Editing an antibody Fv against a VapC family toxin

The target is a bacterial VapC family toxin from a type II toxin-antitoxin system.

Target sequence: MIGLDTNVLVRFLTQDDPAQSRKAAHTIESTATSSGALFLSNIVLCELVWVLEDAYGHTQTDIAEILERVLRTGQFGFEDRAVLWQTLADYQQGKGDFSDYLLGRIAQHAGCSHTVTFDRALKNNRLFKLL

Starting Fv, with VH and VL each numbered sequentially: VH: QVQLVQSGAEVKKPGSSVKVSCKASGYTITKGISHWVRQAPGQGLEWIGYIVPRINMLEYNQKFKDKATITADESTNTAYMELSSLRSEDTAVYYCARINRREAYWGQGTLVTVSS VL: DIQMTQSPSTLSASVGDRVTITCSASSSISALHWYQQKPGKAPKLLIYTASKLQSGVPARFSGSGSGTEFTLTISSLQPDDFATYYCHQLGTIPSTFGQGTKVEVK

The predicted pose of the binder on its target:
């Protein structure tokens, strides 16, 4: 099992530099012989979303489709796939950042009753309490 | 309040190199994306590439991959672009810009003139 | 590479005219910006994400479109609006600009 850095994952998913994308695809294909062989940390997934939005100008809908494809890829392993599916659903239904919904779900799974926040975009999400 | 201030105009001989600086203020360059764009005299805008320092990612237009080298220095909050093996057709105004999905802030431009 | 084709390349207009500039992408894009540029100046963002007006830009500017077809409209041309306009896509490397549309005095 090997970890993928964000820039490798971005190259694979976007295929916008043919040489870099072929290198990324080759590494993934040569390593990904079994389920969960390629590890994507929560940090990498948050950085991916930020890059897709800010560098590539993707919409929330586009990003959600990409994340769904990532989560359905059997060669990818995650810190907690169930938390990520819950986070993706929150992201699709809300106006906040993906990383905020992820930290809310991580806190919920750790036994927190709620997460306090100053971010008004999160006020309608049940995981958060606005200060 | 976001400002990008570029180094001054340069006159260069063919075969030499130039390094253009782009100092950011009102914004930390590691929290964004630094683009480089050129505009030859009387021509349109042409994207050179960008650097995404937060994830250590560089992207180049293939046309400029062997011509341009983009870097960033967090300690001075400055992005750089170096052009190598200068030719007369490299004469242009070179812009740095902070461009993302919601905003674009441009430097004032740096005229690089290549003549013998 | 995604080609961005603007139409028209040059447009002659009078103050008060409604001006429409189109931008066609060779394949579907998700982010498009419109810039205004005057001689000797850096480009200035007018419209981001196809249709959203940048802060400080007059309401006579508007943008529309999605997928491959995009439009910048100036509802009533003002003297300050004689300039060159560019569309810009961000979603695919290389990031590309349209060739520009010069709006000049009739």
């Amino acid at each position: 099992m090997i970890g993928l850095d964000t820039n490798v994952l971005v190259r694979f998913l976007t295929q916008d530099d043919p040489a870099q994308s072929r290198k990324a695809a080759h590494t993934i294909e040569s390593t990904a012989t079994s389920s969960g062989a390629l590890f994507l940390s929560n940090i990498v997934l948050c950085e991916l979303v930020w890059v897709l939005e800010d560098a590539y100008g993707h919409t929330q809908t586009d990003i959600a489709e990409i994340l769904e494809r990532v989560l359905r890829t059997g060669q990818f392993g995650f810190e907690d796939r169930a938390v990520l599916w819950q986070t993706l659903a929150d992201y699709q239904q809300g106006k906040g950042d993906f990383s905020d919904y992820l930290l809310g779900r991580i806190a919920q799974h750790a036994g927190c009753s709620h997460t306090v926040t100053f971010d008004r975009a999160l006020k309608n999400n049940r995981l958060f309490k606005l200060l | 309040q976001v400002q990008l201030v570029q180094s001054g105009a340069e006159v260069k001989k063919p075969g030499s190199s130039v390094k253009v600086s782009c100092k950011a203020s009102g914004y930390t360059i590691t929290k964004g994306i630094s683009h480089w764009v050129r505009q030859a005299p009387g021509q349109g805008l042409e994207w050179i590439g960008y650097i995404v320092p937060r994830i250590n990612m560089l992207e180049y237009n293939q046309k400029f991959k062997d011509k341009a080298t983009i870097t960033a220095d967090e300690s001075t909050n400055t992005a750089y672009m170096e052009l190598s093996s200068l030719r007369s057709e490299d004469t242009a105004v070179y812009y740095c810009a902070r461009i993302n999905r919601r905003e674009a802030y441009w430097g004032q431009g740096t005229l690089v003139t290549v003549s013998s | 590479d995604i080609q961005m084709t603007q139409s028209p390349s040059t447009l002659s207009a009078s103050v008060g005219d409604r001006v429409t500039i189109t931008c066609s992408a060779s394949s579907s894009i998700s982010a498009l910006h419109w810039y205004q540029q005057k001689p000797g100046k850096a480009p200035k963002l007018l419209i981001y994400t196809a249709s959203k007006l940048q802060s400080g830009v007059p309401a006579r500017f508007s943008g529309s479109g999605s997928g491959t077809e995009f439009t910048l409209t100036i509802s009533s041309l003002q003297p300050d609006d004689f300039a060159t306009y560019y569309c810009h896509q961000l979603g695919t490397i290389p990031s590309t600009f349209g060739q520009g549309t010069k709006v000049e005095v009739k």

All structures and binding changes here were computed, not measured, and reflect how a structure prediction model rated each variant's interface.

1. VH Asn100Asp + VL Gly91Tyr was predicted to bind better and became the current lead. In CDR-L3, VL Tyr91 packed against target His58, replacing the glycine's backbone hydrogen bond to target Tyr56. In CDR-H3, VH Asp100 still touched target Asp54, now with like charges close together. The added ring is a plausible source of the gain, but neither edit was tested alone.

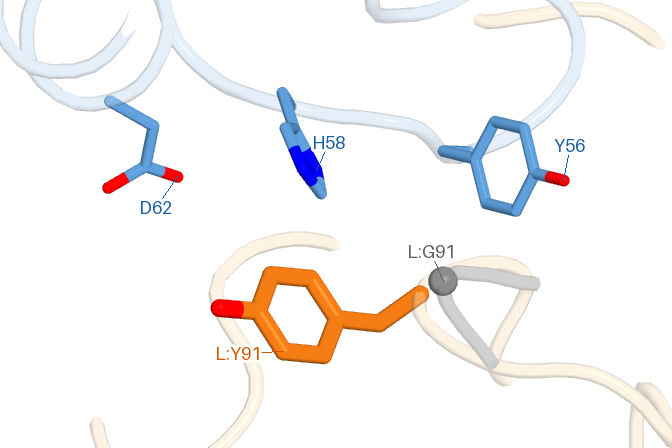
VL Gly91Tyr near target Tyr56, His58 and Asp62, with the old side chain gray, the new one orange and target residues blue. Dashes in these pictures mark polar contacts in a single prediction; only those that persist from model to model count as bonds in the text.

2. VL Leu90Asp came out far behind in the prediction and was dropped. The CDR-L3 leucine had only grazed target Ala55, Tyr56 and Gly57, and the variant could not be placed with confidence. A carboxylate may be costly to bury against this uncharged stretch.

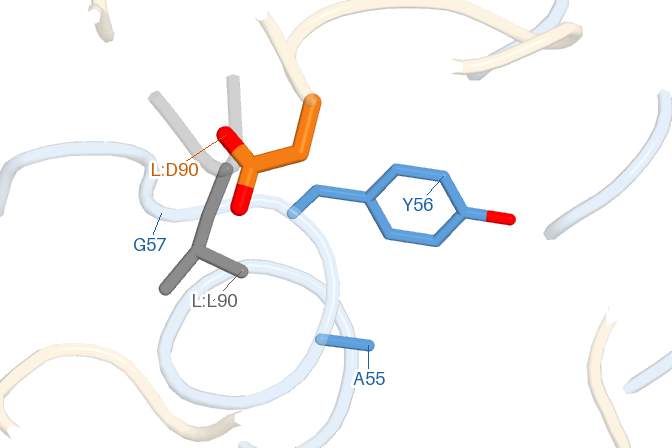
VL Leu90Asp with target Ala55, Tyr56 and Gly57.

3. VH Arg101His left predicted binding about the same and was not kept. The CDR-H3 histidine still lay against target Glu53, but traded the arginine's salt bridge there for a hydrogen bond to target Asp54. One polar contact apparently stood in for the other.

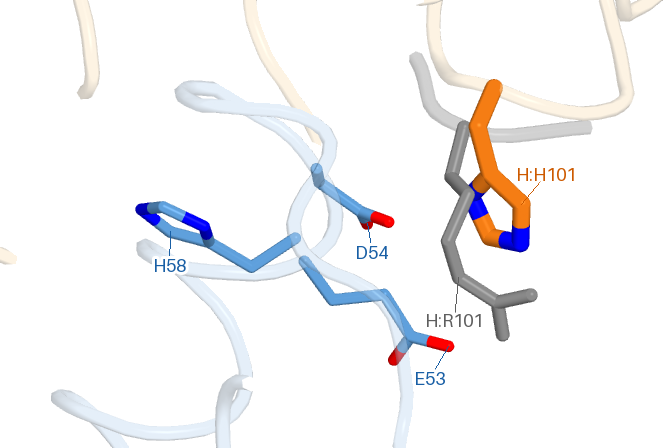
VH Arg101His with target Glu53, Asp54 and His58.

4. VL Leu90Tyr made predicted binding stronger and was carried forward. Where leucine had hardly reached, tyrosine packed against target Tyr56 and Gly57, and VH Arg101 gained a salt bridge to target Asp54. Glycine leaves the backbone exposed, so a flat ring probably fits well against this loop.

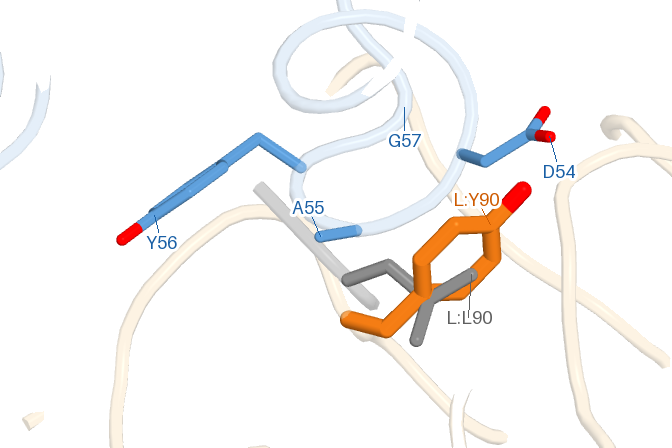
VL Leu90Tyr with target Asp54, Ala55, Tyr56 and Gly57.

5. VH Leu58Pro + VH Arg101His + VL Tyr91Phe + VL Ile93Leu was predicted to bind far worse and was discarded. The model found no reliable arrangement for the complex. In CDR-H2, the backbone of VH Leu58 had hydrogen-bonded to target Arg11. Proline constrains the backbone and lacks an amide hydrogen, making it a suspect, though not an isolated cause.

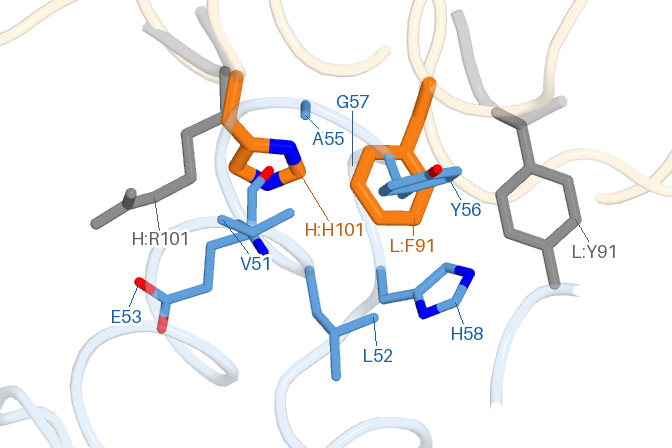
VH Arg101His and VL Tyr91Phe, laid onto the earlier design's pose, with target Glu53, Tyr56, Gly57 and His58.

6. VH Val52Ala + VH Asn56Asp + VL Tyr91Gly + VL Ile93Ser came out level in the prediction, so the current lead stood. The smaller residues at VH 52, VL 91 and VL 93 gave up packing on target Trp50, His58 and Asp16, respectively. Meanwhile VH Asp56 made a backbone hydrogen bond to target Asn7, and VH Ile55 reached target Trp50. These gains may have offset the losses, or the lost contacts mattered little.

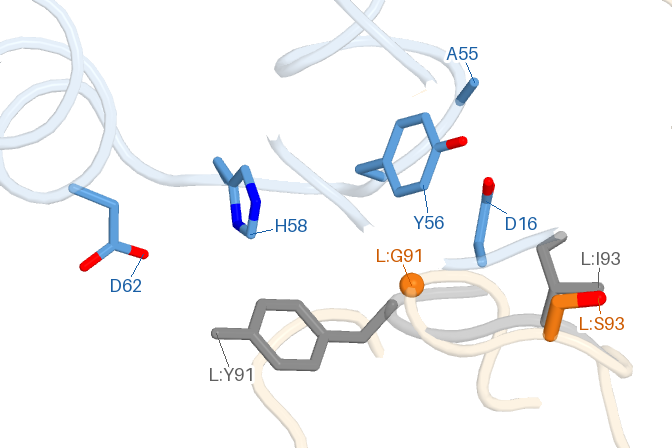
VL Tyr91Gly and VL Ile93Ser with target Asp16, Tyr56 and His58.

7. VH Arg101Leu + VL Ile93Ser was inferior by the score and was set aside. VH Leu101 touched target Gly57 but could not replace the salt bridges to target Glu53 and Asp54. VL Ser93 kept contact with target Asp16 and had appeared in a neutral combination, so the leucine seems the likelier cause.

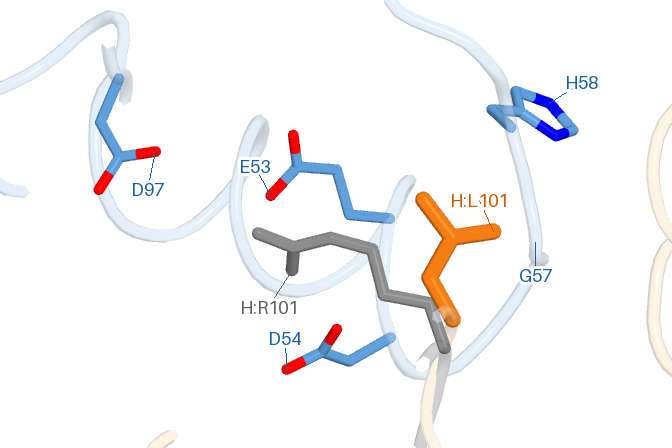
VH Arg101Leu with target Glu53, Asp54 and Gly57.

8. VH Arg54Lys + VH Ile55Val + VH Arg101His + VL Tyr90Met left predicted binding essentially unchanged and was not adopted. The conservative CDR-H2 edits preserved their contacts: VH Lys54 with target Trp50, and VH Val55 with target Thr6, Asn7, Glu47 and Val51. VH His101 again hydrogen-bonded to target Asp54. VL Met90 only brushed the loop that tyrosine had covered, a loss perhaps balanced by VH Met57 reaching target Asn7 and Val51.

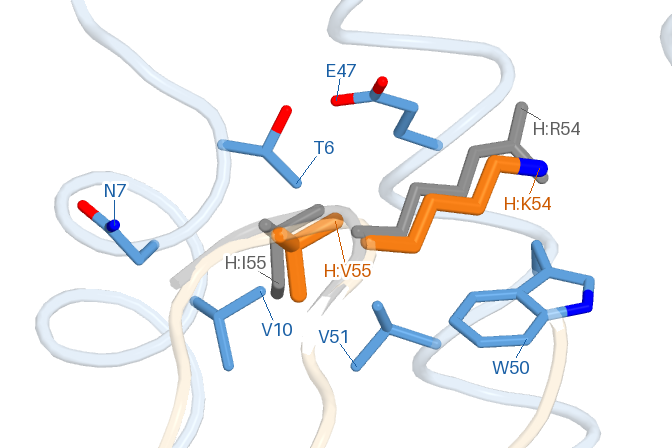
VH Ile55Val and VH Arg54Lys with target Thr6, Asn7, Glu47, Trp50 and Val51.

9. VH Ile55Trp + VL Tyr90Phe + VL Tyr91Thr + VL Ile93Leu fell far behind in the prediction and was dropped. No trustworthy pose emerged. VH Ile55 had nestled among target Thr6, Glu47 and Val51, where tryptophan may be too bulky, but the CDR-L3 edits could also be responsible.

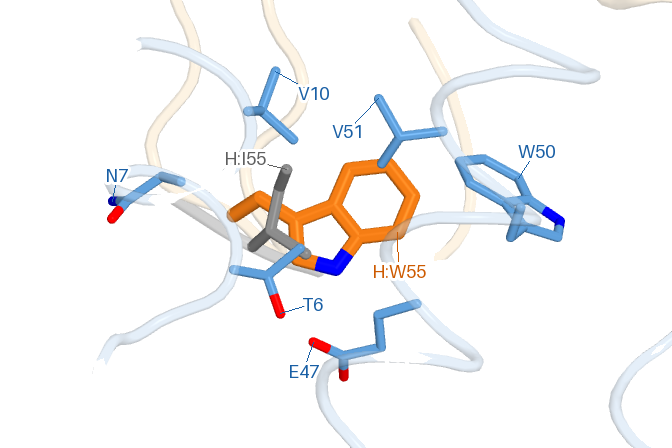
VH Ile55Trp with target Thr6, Asn7, Glu47 and Val51.

10. VH Asp100Tyr + VL Ile93Lys made predicted binding much weaker and was rejected. VH Tyr100 made only glancing contact with target Trp50 and Asp54, while VL Lys93 lay against target Asp16 and Tyr56 without forming a salt bridge. VH Arg54 lost its packing on target Trp50, and VH Arg101 its bridge to target Asp54. Removing a like-charge pair looked helpful on paper, but the larger residues may have unsettled their neighbours.

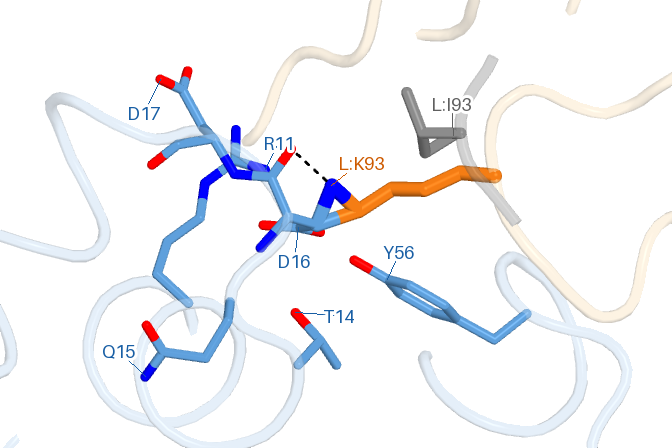
VL Ile93Lys with target Arg11, Asp16, Asp17 and Tyr56.

11. VH Tyr50Phe was superior by the score and became the current lead. Both rings packed on target Ala55 from CDR-H2, and VL Ile93 now also reached target Tyr56. The tyrosine's hydroxyl had shown no hydrogen bond to the target, so removing it probably suited this nonpolar spot.

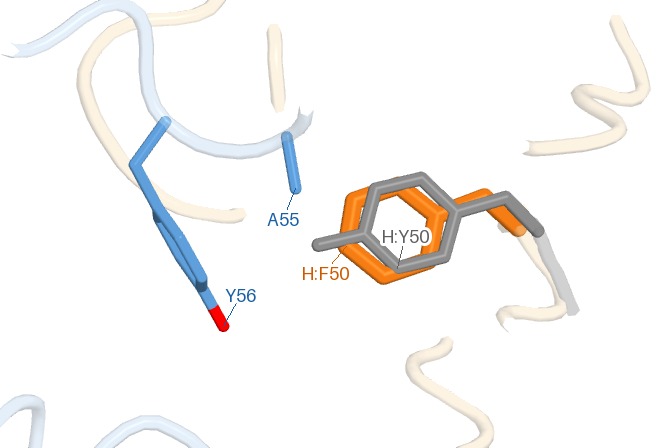
VH Tyr50Phe with target Ala55 and Tyr56.

12. VH Arg101Phe was predicted to bind far worse and was not kept. The ring still touched target Glu53, but the salt bridges to target Glu53 and Asp54 vanished, as did one between VH Lys65 and target Asp17. Alongside the histidine and leucine results, this suggests that the acidic patch needs a hydrogen-bond donor, and that packing is not enough.

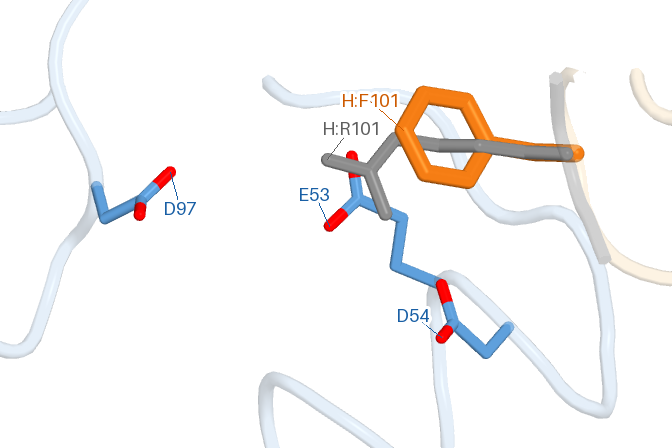
VH Arg101Phe with target Glu53, Asp54 and Asp97.

13. VH Thr28Lys + VH Val52Ile + VH Arg54Lys + VL Ser30Gly came out ahead in the prediction and was carried forward. VH Ile52 and VH Lys54 stayed on target Trp50, while VH 28 in CDR-H1 had no lasting contact before or after. In CDR-L1, VL Gly30 gave up hydrogen bonds to target Gly57 and Asp62. VH Phe50 and VH Met57 both gained packing on target Tyr56, which may explain the improvement, though no single edit can be credited.

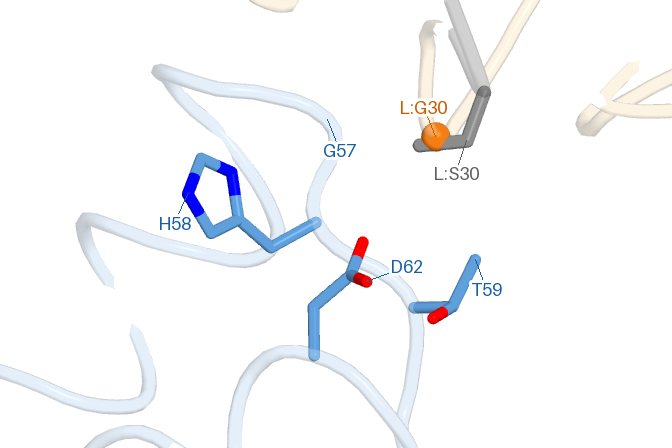
VL Ser30Gly with target Gly57, Thr59 and Asp62.

14. VH Lys31Asp + VH Asn56Asp + VH Glu59Gly + VH Arg101His was predicted to bind better and became the current lead. VH 31 and VH 56 remained marginal contacts, near target Trp50 and Asn7. VH Gly59 shed a salt bridge to target Arg11, but also a like-charge approach to target Asp16. VH His101 exchanged the arginine's salt bridges for side-chain and backbone hydrogen bonds to target Asp54. Histidine alone had been neutral earlier, so the gain probably depended on the other edits or the changed background.

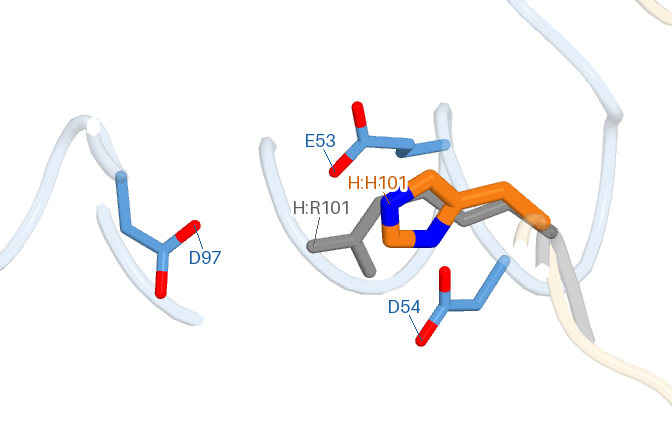
VH Arg101His with target Glu53, Asp54 and Asp97.

15. VH Met57Leu + VH His101Arg + VL Ala31Asn + VL Tyr90Arg was far inferior by the score and was discarded. VH Leu57 and VH Phe50 both lost target Tyr56, and VL Arg90 replaced ring packing with hydrogen bonds to the backbone of target Asp54 and Ala55. VL Asn31 hydrogen-bonded to target Gly57 but no longer packed on it, and VH Arg101 regained its bridge to target Glu53. The polar contacts apparently could not make up for the lost packing.

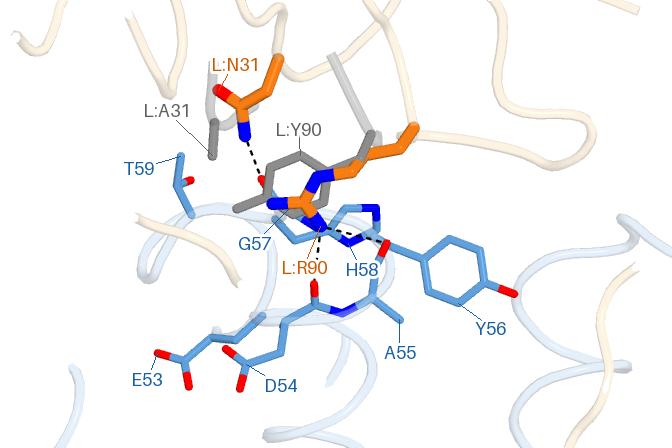
VL Tyr90Arg and VL Ala31Asn with target Asp54, Ala55, Tyr56 and Gly57.

16. VH Asp56Lys + VL Tyr90Pro left predicted binding much weaker and was dropped. VH 56 stayed at the fringe of target Asn7, while VL Pro90 scarcely reached target Ala55 and Tyr56. Backbone hydrogen bonds from VH His101 to target Asp54 and from VL Ala31 to target Gly57 also disappeared. Proline may have distorted CDR-L3, although the charge reversal cannot be excluded.

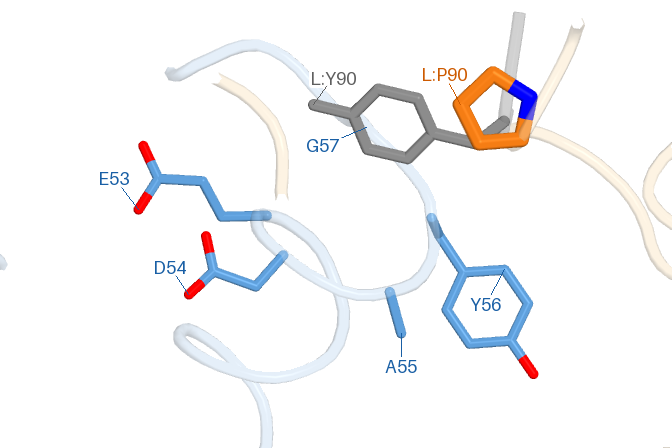
VL Tyr90Pro with target Asp54, Ala55, Tyr56 and Gly57.

17. VH Met57Ile was predicted to bind about as well and was not adopted. The shorter, branched side chain kept target Asn7 and Arg11 but lost target Val10 and Tyr56. New packing by VH Ile52 on target Ala55 and by VH Ile55 on target Val51 may have compensated.

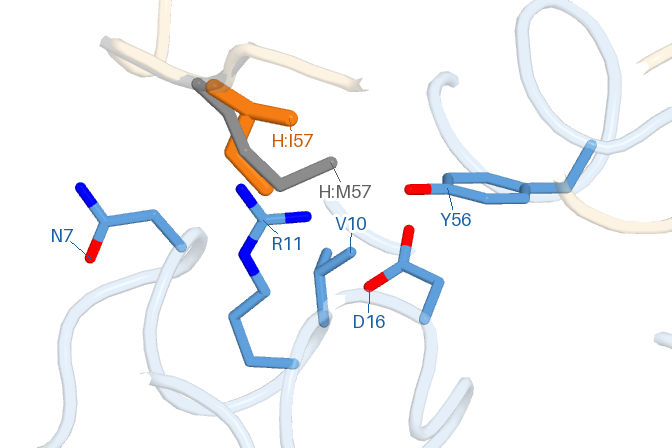
VH Met57Ile with target Asn7, Val10, Arg11 and Tyr56.

The best design overall came from trial 14. It was predicted to bind far better than the starting Fv, with a confidently modelled interface.

Final sequence: VH: QVQLVQSGAEVKKPGSSVKVSCKASGYKITDGISHWVRQAPGQGLEWIGFIIPKIDMLGYNQKFKDKATITADESTNTAYMELSSLRSEDTAVYYCARIDHREAYWGQGTLVTVSS VL: DIQMTQSPSTLSASVGDRVTITCSASSSIGALHWYQQKPGKAPKLLIYTASKLQSGVPARFSGSGSGTEFTLTISSLQPDDFATYYCHQYYTIPSTFGQGTKVEVK

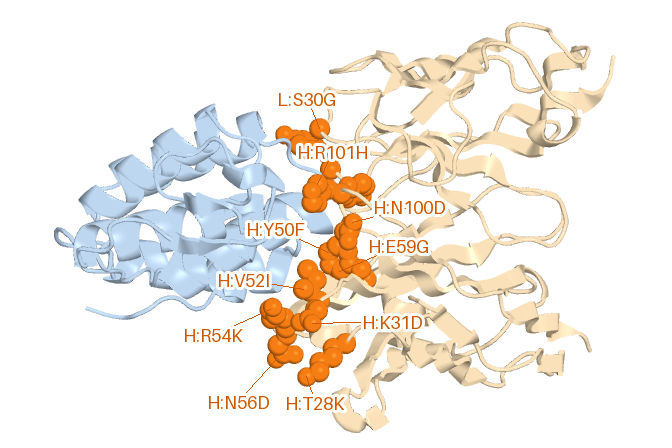
The final complex, with the target pale blue, the binder pale orange and side chains that differ from the start as orange spheres.

The predictions favor a binder that covers the target from Trp50 to His58 with close, mostly nonpolar packing. Phenylalanine at VH 50 and tyrosine at VL 90, around target Ala55, Tyr56 and Gly57, were each predicted to help as single edits. VH Ile33, Ile52 and Lys54 cover target Trp50, while VL Ala31 meets target Gly57. VL Tyr91 and Ile93 add packing on target His58 and Asp16, but appear less essential.

Facing target Glu53 and Asp54, the predictions favor a polar donor at VH 101, either histidine or arginine. Around target Asn7 and Arg11, they favor medium-sized hydrophobic side chains at VH 55 and VH 57, with the backbone hydrogen bonds of VH 55 and VH 58 intact.

The clearest things to avoid are phenylalanine at VH 101 and aspartate at VL 90. Leucine at VH 101, arginine at VL 90, proline at VH 58 or VL 90, bulky rings at VH 55 or VH 100, and lysine at VH 56 or VL 93 also warrant caution, though each was predicted to bind worse only in combination with other edits.